# Sequence changes in a nanobody against a nucleoside deaminase

Our target is a nucleoside deaminase from Gammaproteobacteria, possibly just one domain of it: PARRPFGAVLVRNDEIVAESVNTFHLSGDPTAHAELNAVRDLAARLGSAVLRECVIYASGQPCPMCLSALYLTGVREVFFANSN

Our starting nanobody, numbered sequentially along the chain, is: EVQLVESGGGLVQPGGSLRLSCAASGFTITRKGMAWFRQAPGKEREGVSGIITALGSTYYADSVKGRFTISSDNAKNTVYLQMNSLRPEDTAVYYCARATLKGPSLLEESNMDYWGKGTLVTVSS

Predicted starting complex, target first:
């Protein structure tokens, strides 16, 4: 199948509650990775504590910045499909 | 009410192709993961392919990698399984299922909360 843009979804209680893509090309922010955008979006909407109830799925292996953010915020598990 | 309706099964010769469809209603497929399972006569049901539709990430059993492609049309709330280079061992009832997104794989039957009725695929010369 064709490659997809980098994306991430946060899942809470068996339902996707946030989804994001890399937005560097829109904002000029080189840290605007899909995972970080999803975490920031959910925290802004529902408060940061809910992140401890979430798992995250990413379209590829998260970079060290995003892994650190996921660790800091307490996201329970990180999954990514089709890593090489 | 959640419904998953499979279609596209049939009889096909080895080496042939079929495209299965799974039309979902009662929920939006971008809120969940979706998967295809199959059950051959006398065997346990096994995971074939999965997709996280919001993300487009795909999962495949080793036995079908390179031959089968899962995809979705989110506007039609429908998931597809394109099956190429079919073999007699692909003969099975193929089921569409909705995944609860609890683990690293969409191929675990225990993570599925709704199932379609299935569509029969027969690969025979």
């Amino acid at each position: 199948p064709a490659r997809r843009p980098f994306g991430a979804v946060l899942v809470r209680n068996d339902e996707i509650v946030a989804e994001s893509v890399n937005t560097f090309h829109l904002s000029g922010d080189p840290t605007a990775h899909a995972e970080l955008n999803a975490v920031r979006d959910l925290a802004a909407r529902l408060g940061s504590a809910v992140l401890r109830e979430c798992v995250i799925y990413a379209s590829g292996q998260p970079c060290p910045m995003c892994l650190s953010a996921l660790y800091l915020t307490g996201v329970r598990e990180v999954f990514f499909a089709n890593s090489n | 009410e959640v419904q998953l309706v499979e279609s596209g099964g049939g009889l096909v010769q080895p080496g042939g192709s079929l495209r299965l469809s799974c039309a979902a209603s009662g929920f939006t497929i971008t809120r969940k993961g979706m998967a295809w399972f199959r059950q051959a006569p006398g065997k346990e049901r096994e995971g074939v392919s999965g997709i996280i539709t919001a993300l487009g990430s795909t999962y495949y059993a080793d036995s079908v990698k390179g031959r089968f492609t899962i995809s979705s049309d989110n506007a039609k709330n429908t998931v597809y399984l394109q099956m190429n280079s079919l073999r007699p061992e692909d003969t099975a009832v193929y089921y569409c299922a909705r995944a609860t997104l609890k683990g690293p794989s969409l191929l675990e039957e225990s993570n599925m909360d709704y199932w379609g009725k299935g569509t029969l695929v027969t690969v025979s010369s």

Every structure and outcome here is a computed prediction, untested at the bench.

## Round 1: Lys102→Phe, Gly103→Leu, Pro104→Ile

We begin with three hydrophobic substitutions in the binder's CDR3 loop. The starting design has no reliable placement on the target, so the old residues have no contacts to describe.

The variant underperforms the start in silico. Its placement is also uncertain, leaving no structural explanation, and the start remains the parent sequence.

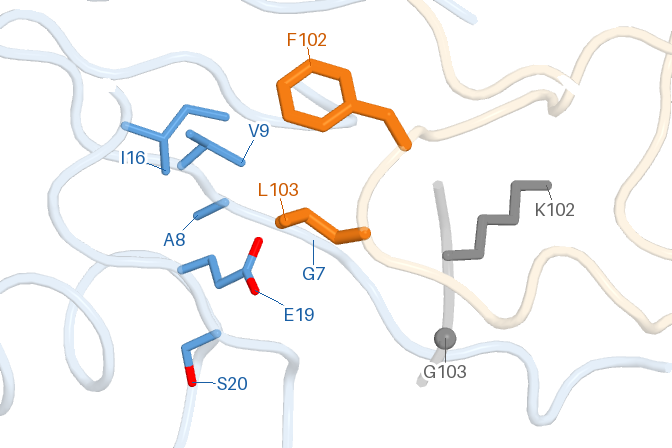
Gly103→Leu and Lys102→Phe near target Val9 and Ile16, with the old binder laid onto the new pose; old side chains are gray, new ones orange and target residues blue. Only one of the repeated predictions is pictured each time, with dashes for its possible hydrogen bonds; the text counts only contacts that most of the models share.

## Round 2: Lys32→Tyr, Tyr59→Trp

Next, a CDR1 lysine becomes aromatic and a CDR2 ring grows larger. Neither old residue has a defined partner.

This pair outperforms the parent sequence in silico, and we keep both. A credible pose emerges, with Trp59 resting on target Ala81 and Tyr32 grazing target Asp14, Glu15 and Ile16. The broad rings may help seat the loops, though we cannot divide the credit.

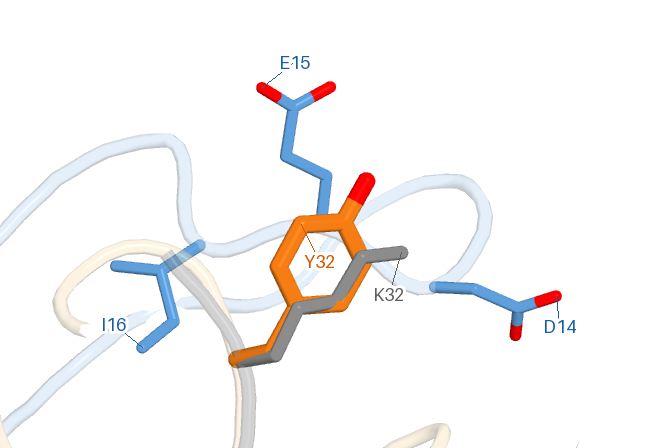
Lys32→Tyr beside target Asp14, Glu15 and Ile16.

## Round 3: Trp59→Tyr, Pro104→Arg

Now we reverse the substitution at 59, where tryptophan meets target Ala81, and put arginine in place of the CDR3 proline lying against target Phe79.

The result underperforms badly and can no longer be placed reliably. The smaller ring, the loss of proline's rigidity or the added charge could be responsible. We keep neither.

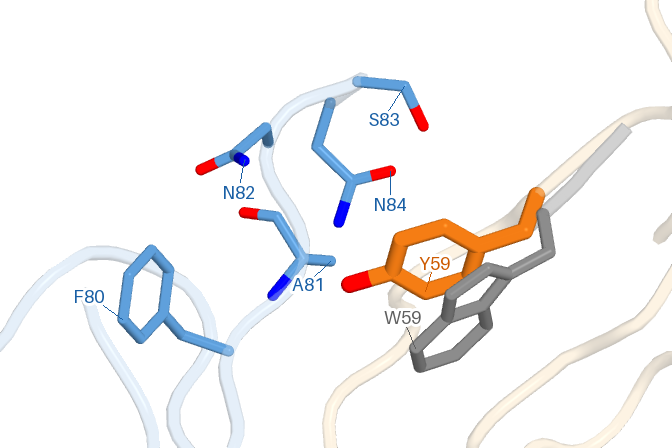
Trp59→Tyr near target Phe80 through Asn84, with the variant laid onto the earlier pose.

## Round 4: Ser57→Ala, Asp113→Ala

Two polar residues become alanine. Ser57 in CDR2 brushes target Ala58, Ser59 and Ala81, while Asp113 in CDR3 has no consistent partner.

In silico, this variant outperforms by a wide margin and becomes the parent sequence. The alanines make only light contact, Ala57 with target Ala81 and Ala113 with target Asp14. Elsewhere, Tyr32 settles against target Asp14 and Leu55 against target Ser59, while Leu101 leaves target Ile16 and the Lys102 backbone loses its hydrogen bond to target Tyr57. Removing a negative charge near the target's Asp14 plausibly eases repulsion, but the serine substitution may contribute too.

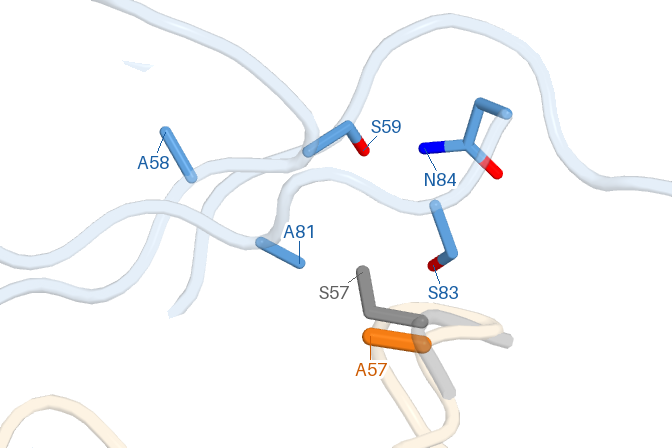
Ser57→Ala with target Ala58, Ser59 and Ala81.

## Round 5: Thr53→Arg, Leu101→Tyr, Gly103→Trp

Here three residues grow. Thr53 in CDR2 skims target Arg4. In CDR3, Leu101 sits against target Val11 and Tyr57, and the Gly103 backbone hydrogen-bonds to that same tyrosine.

The trio underperforms severely and is dropped. No dependable pose remains, perhaps because the large rings crowd the spot where CDR3 meets the target's strands.

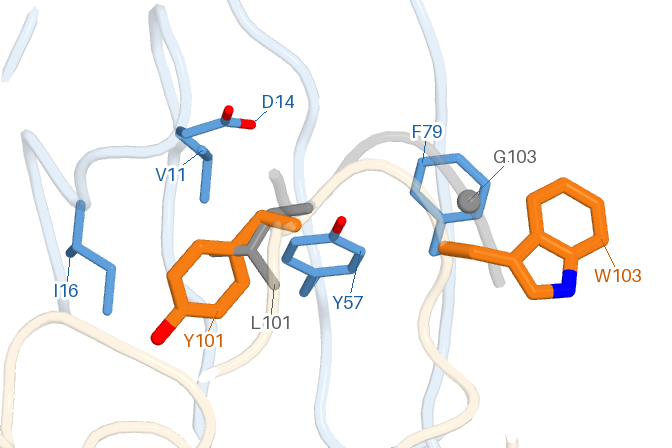
Leu101→Tyr and Gly103→Trp near target Val11, Tyr57 and Phe79.

## Round 6: Arg31→Tyr, Thr100→Ile

Arg31 in CDR1 hydrogen-bonds to the backbone of target Ile16 through both its main chain and its side chain. Thr100 in CDR3 leans on target Asp14. We make them tyrosine and isoleucine.

The variant falls far short in silico, so the parent sequence stays. With the pose unresolved, we can only infer that tyrosine cannot reproduce arginine's side-chain bond, or that isoleucine makes a poor neighbor for a carboxylate.

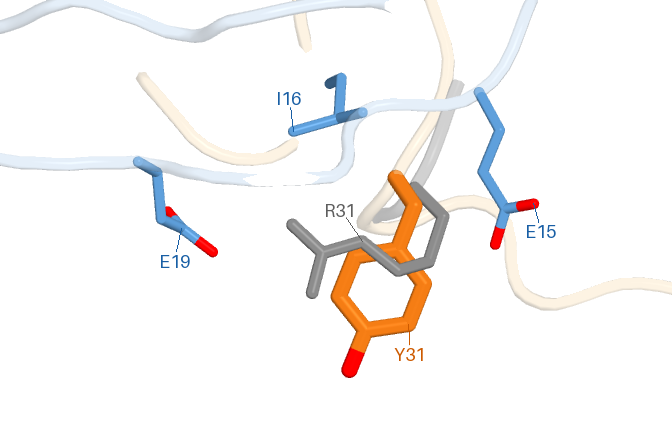
Arg31→Tyr near target Glu15, Ile16 and Glu19, with the variant laid onto the earlier pose.

## Round 7: Leu55→Trp, Ala99→Gly

Consider Leu55 in CDR2, nestled against target Gly7 through Val9 and Tyr57 through Ser59. It becomes tryptophan, while Ala99 in CDR3, lightly touching target Asp14, becomes glycine.

Together they underperform heavily, yield no trustworthy placement and are discarded. Tryptophan may overfill leucine's space, and glycine may loosen CDR3.

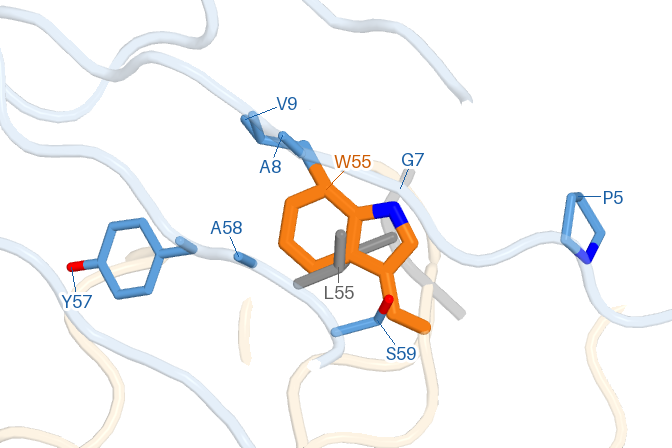
Leu55→Trp among target Gly7, Ala8, Val9 and Tyr57.

## Round 8: Thr58→Val, Gly103→Ser

Thr58 in CDR2, which makes no lasting contact, becomes valine. Gly103, whose backbone bonds to target Tyr57, gains a small polar side chain.

In silico, it is roughly a tie, and the parent sequence stands. Val58 still has no regular partner, and Ser103 preserves the hydrogen bond. Position 103 apparently has room for a small side chain.

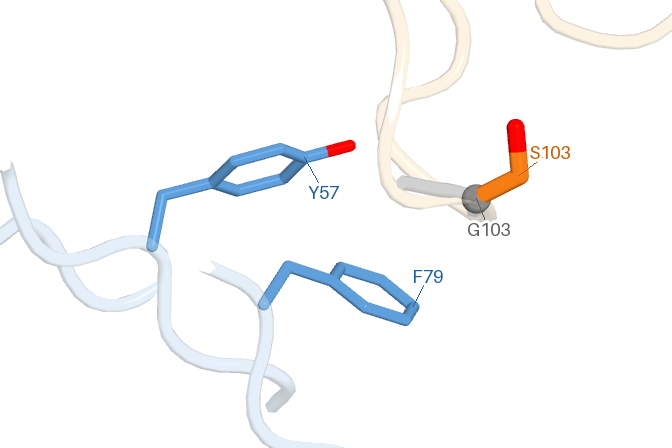
Gly103→Ser beside target Tyr57 and Phe79.

## Round 9: Thr53→Ile, Ala54→Gln, Lys102→Arg

In CDR2, Thr53 grazes target Arg4 and the Ala54 backbone hydrogen-bonds to it. In CDR3, Lys102 forms a salt bridge with target Asp14. They become isoleucine, glutamine and arginine.

The combination outperforms the parent sequence in silico, and all three carry forward. Ile53 has no stable contact, and Arg102 keeps the salt bridge. Gln54 lies against target Phe6 and Ile16 and bonds with Phe6 backbone to backbone. That new seating is a plausible source of the gain, although no substitution is tested alone.

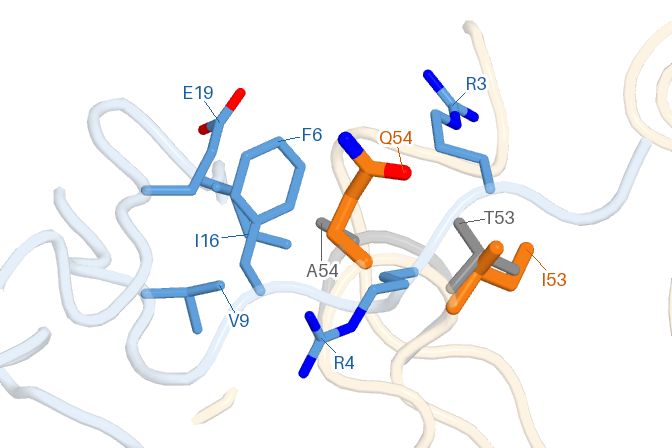
Ala54→Gln and Thr53→Ile with target Arg4, Phe6 and Ile16.

## Round 10: Thr30→Ser, Arg102→Val

We trim a methyl group from Thr30 in CDR1, which brushes target Ile16, and replace the arginine paired with target Asp14 by valine.

This design underperforms by a long way and is set aside. Its pose is uncertain, but valine cannot form a salt bridge, making it the likelier cause.

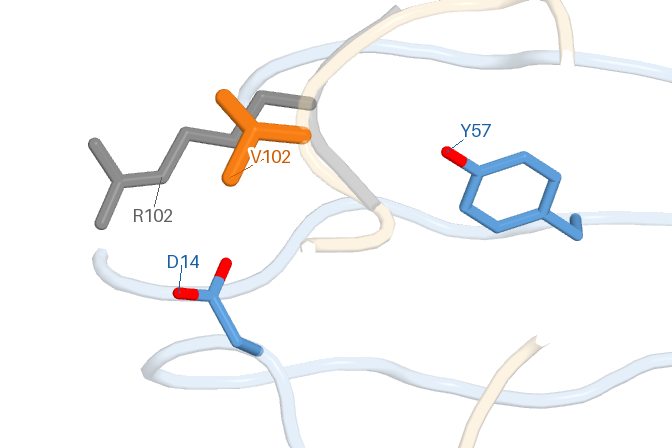
Arg102→Val near target Asp14 and Tyr57.

## Round 11: Leu55→Asn, Gly56→Tyr

Leu55, covering target Gly7, Ala8 and Tyr57 through Ser59, turns polar. Its neighbor Gly56, just reaching target Pro5, gains a ring.

The pair strongly underperforms in silico and is not kept. Yet contacts are plentiful: Asn55 hydrogen-bonds to the target backbone at Gly7 and Tyr57, and Tyr56 meets target Arg4. Binder Ile52, Ala57 and Trp59 also gain contacts, though Thr100 leaves target Asp14. The new bonds may not repay the cost of burying an amide in place of leucine.

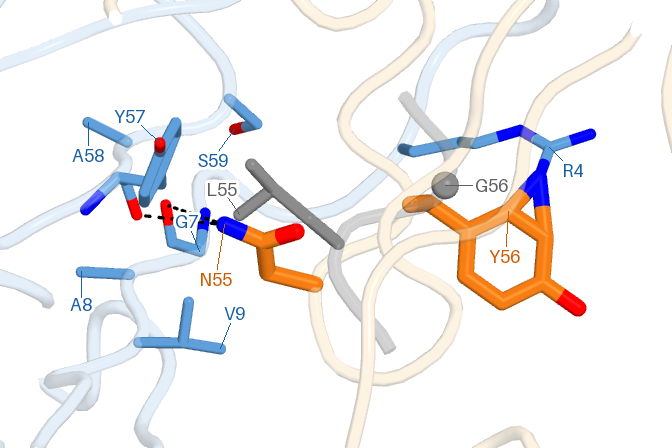
Leu55→Asn and Gly56→Tyr with target Arg4, Gly7 and Tyr57.

## Round 12: Arg102→Ile, Pro104→Asn, Ala113→Lys

These substitutions move a positive charge along CDR3 and remove its proline. Beforehand, Arg102 pairs with target Asp14, Ala113 skims that aspartate, and Pro104 rests on target Phe79.

The variant greatly underperforms the parent sequence, which we retain. Ile102 only grazes target Tyr57 and Phe79, while Lys113 takes over the salt bridge. Asn104 stays on target Phe79 and bonds to the backbone of Phe80. Perhaps the bridge's origin matters, or proline's stiffness does; the contacts do not settle it.

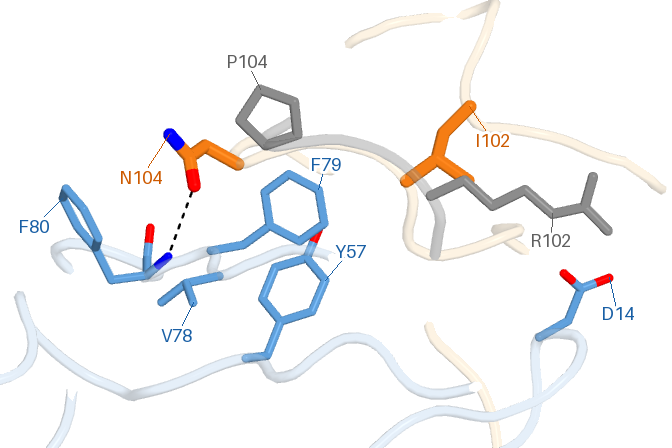
Pro104→Asn and Arg102→Ile near target Asp14, Phe79 and Phe80.

## Round 13: Leu55→Pro, Gly56→Ser

We return to Leu55, spanning the target strands around Ala8 and Tyr57, and Gly56, beside target Pro5. This time they become proline and serine.

A steep drop in silico rules the pair out. Pro55 touches target Gly7 and Val9 but misses the Tyr57 strand, and Ser56 has no persistent partner. Although Leu101 regains target Ile16, proline seems too short to replace leucine.

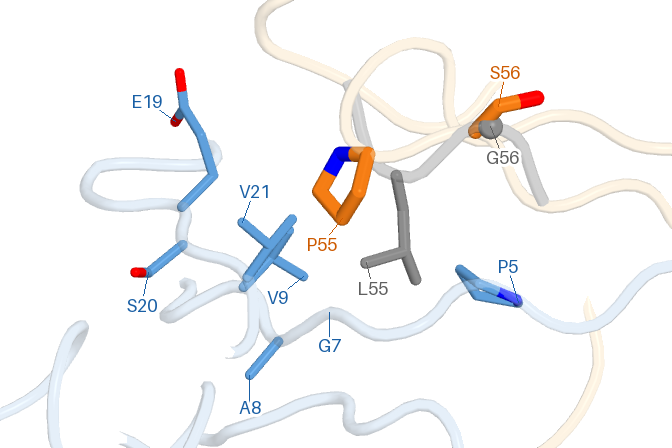
Leu55→Pro and Gly56→Ser near target Pro5, Gly7 and Val9, with the old binder laid onto the new pose.

## Round 14: Leu55→Phe, Leu101→Trp

Two binder leucines become aromatic. Both contact target Tyr57, with Leu55 also covering the target's Gly7 and Ala8, and Leu101 its Val11.

The design underperforms sharply, loses its defined pose and is dropped. Both new residues are hydrophobic, which suggests that size and shape matter at one or both sites.

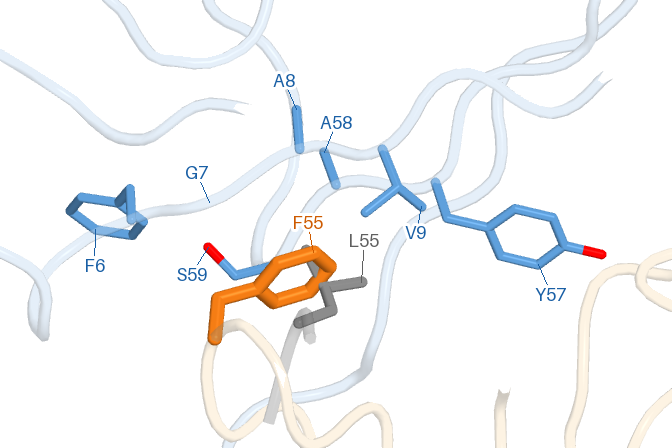
Leu55→Phe among target Gly7, Ala8, Tyr57 and Ser59.

## Round 15: Tyr32→Trp, Thr100→Glu, Arg102→Asn

All three old residues meet target Asp14. Tyr32 lies against it and neighboring Glu15, Thr100 leans on it, and Arg102 supplies the opposite charge.

By a large margin, the variant underperforms in silico, and we keep none of it. Trp32 retains tyrosine's partners, the Asn102 backbone bonds to target Tyr57, and Leu101 gains contacts with target Asp14 and Ile16. But the salt bridge is gone, and Glu100 puts a negative charge beside the aspartate, so electrostatics probably explains the loss.

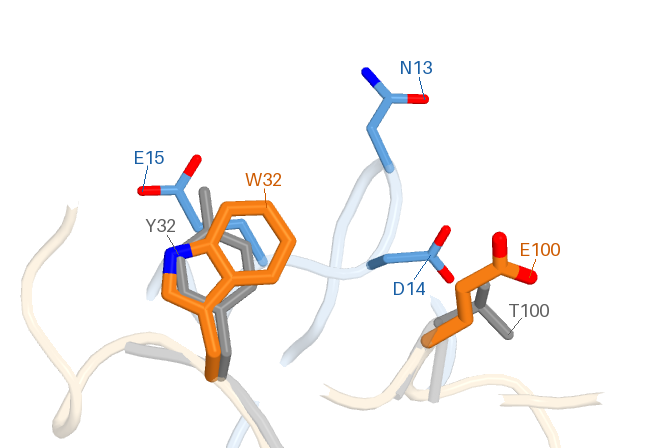
Tyr32→Trp and Thr100→Glu beside target Asn13, Asp14 and Glu15.

## Round 16: Gln54→Phe, Leu55→Asp

Gln54, seated on target Phe6 and Ile16, becomes aromatic. Leu55, over target Ala8 and Tyr57, becomes acidic.

This pair underperforms the parent sequence severely and is rejected. No convincing pose survives. Burying a charge in leucine's place is probably costly, though phenylalanine may also fit poorly.

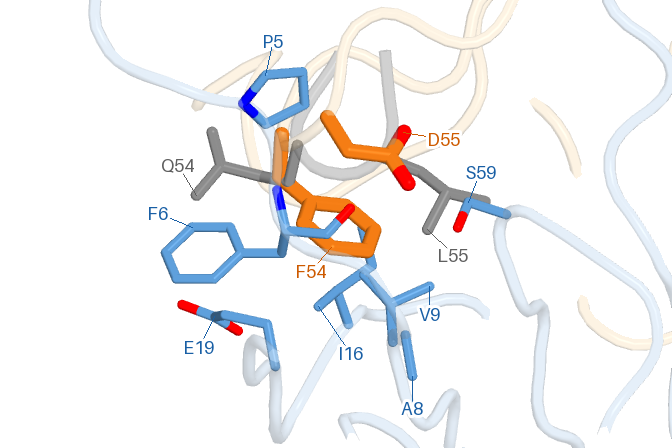
Leu55→Asp and Gln54→Phe near target Phe6, Ala8 and Ile16, with the variant laid onto the earlier pose.

## The resulting design and what the predictions favor

The best design comes from round 9 and carries Lys32→Tyr, Thr53→Ile, Ala54→Gln, Ser57→Ala, Tyr59→Trp, Lys102→Arg and Asp113→Ala. It far outperforms the start in silico, with a confidently predicted interface.

Its sequence is: EVQLVESGGGLVQPGGSLRLSCAASGFTITRYGMAWFRQAPGKEREGVSGIIIQLGATWYADSVKGRFTISSDNAKNTVYLQMNSLRPEDTAVYYCARATLRGPSLLEESNMAYWGKGTLVTVSS

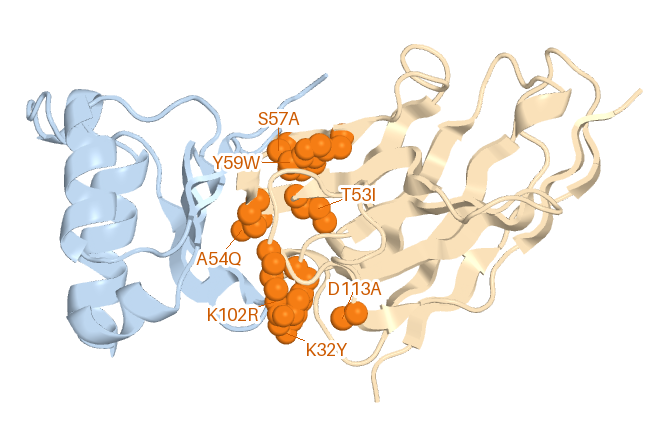
The whole final complex, with the target pale blue, the binder pale orange and side chains that differ from the start as orange spheres.

So what does this target want? Because substitutions always come in groups here, individual preferences are inferences. On the target's strands, the predictions favor medium-sized aliphatic side chains: binder Ile52, Leu55 and Leu101 gather around target Tyr57. Nearby, they favor proline at 104 against target Phe79, alanine at 57 against target Ala81, and glycine or serine at 103 for the backbone hydrogen bond.

Around target Asp14, they favor a positive side chain at binder position 102, with uncharged Tyr32, Thr100 and Ala113 alongside. Long polar side chains complete the modelled interface: Arg31 bonds to target Ile16 and pairs with Glu19, Gln54 meets target Phe6, and framework Lys65 reaches target Asn84.

The predictions disfavor designs that put large aromatics at binder positions 55, 101 or 103, make 55 polar or proline, remove the positive charge at 102, or bring an acidic side chain close to target Asp14.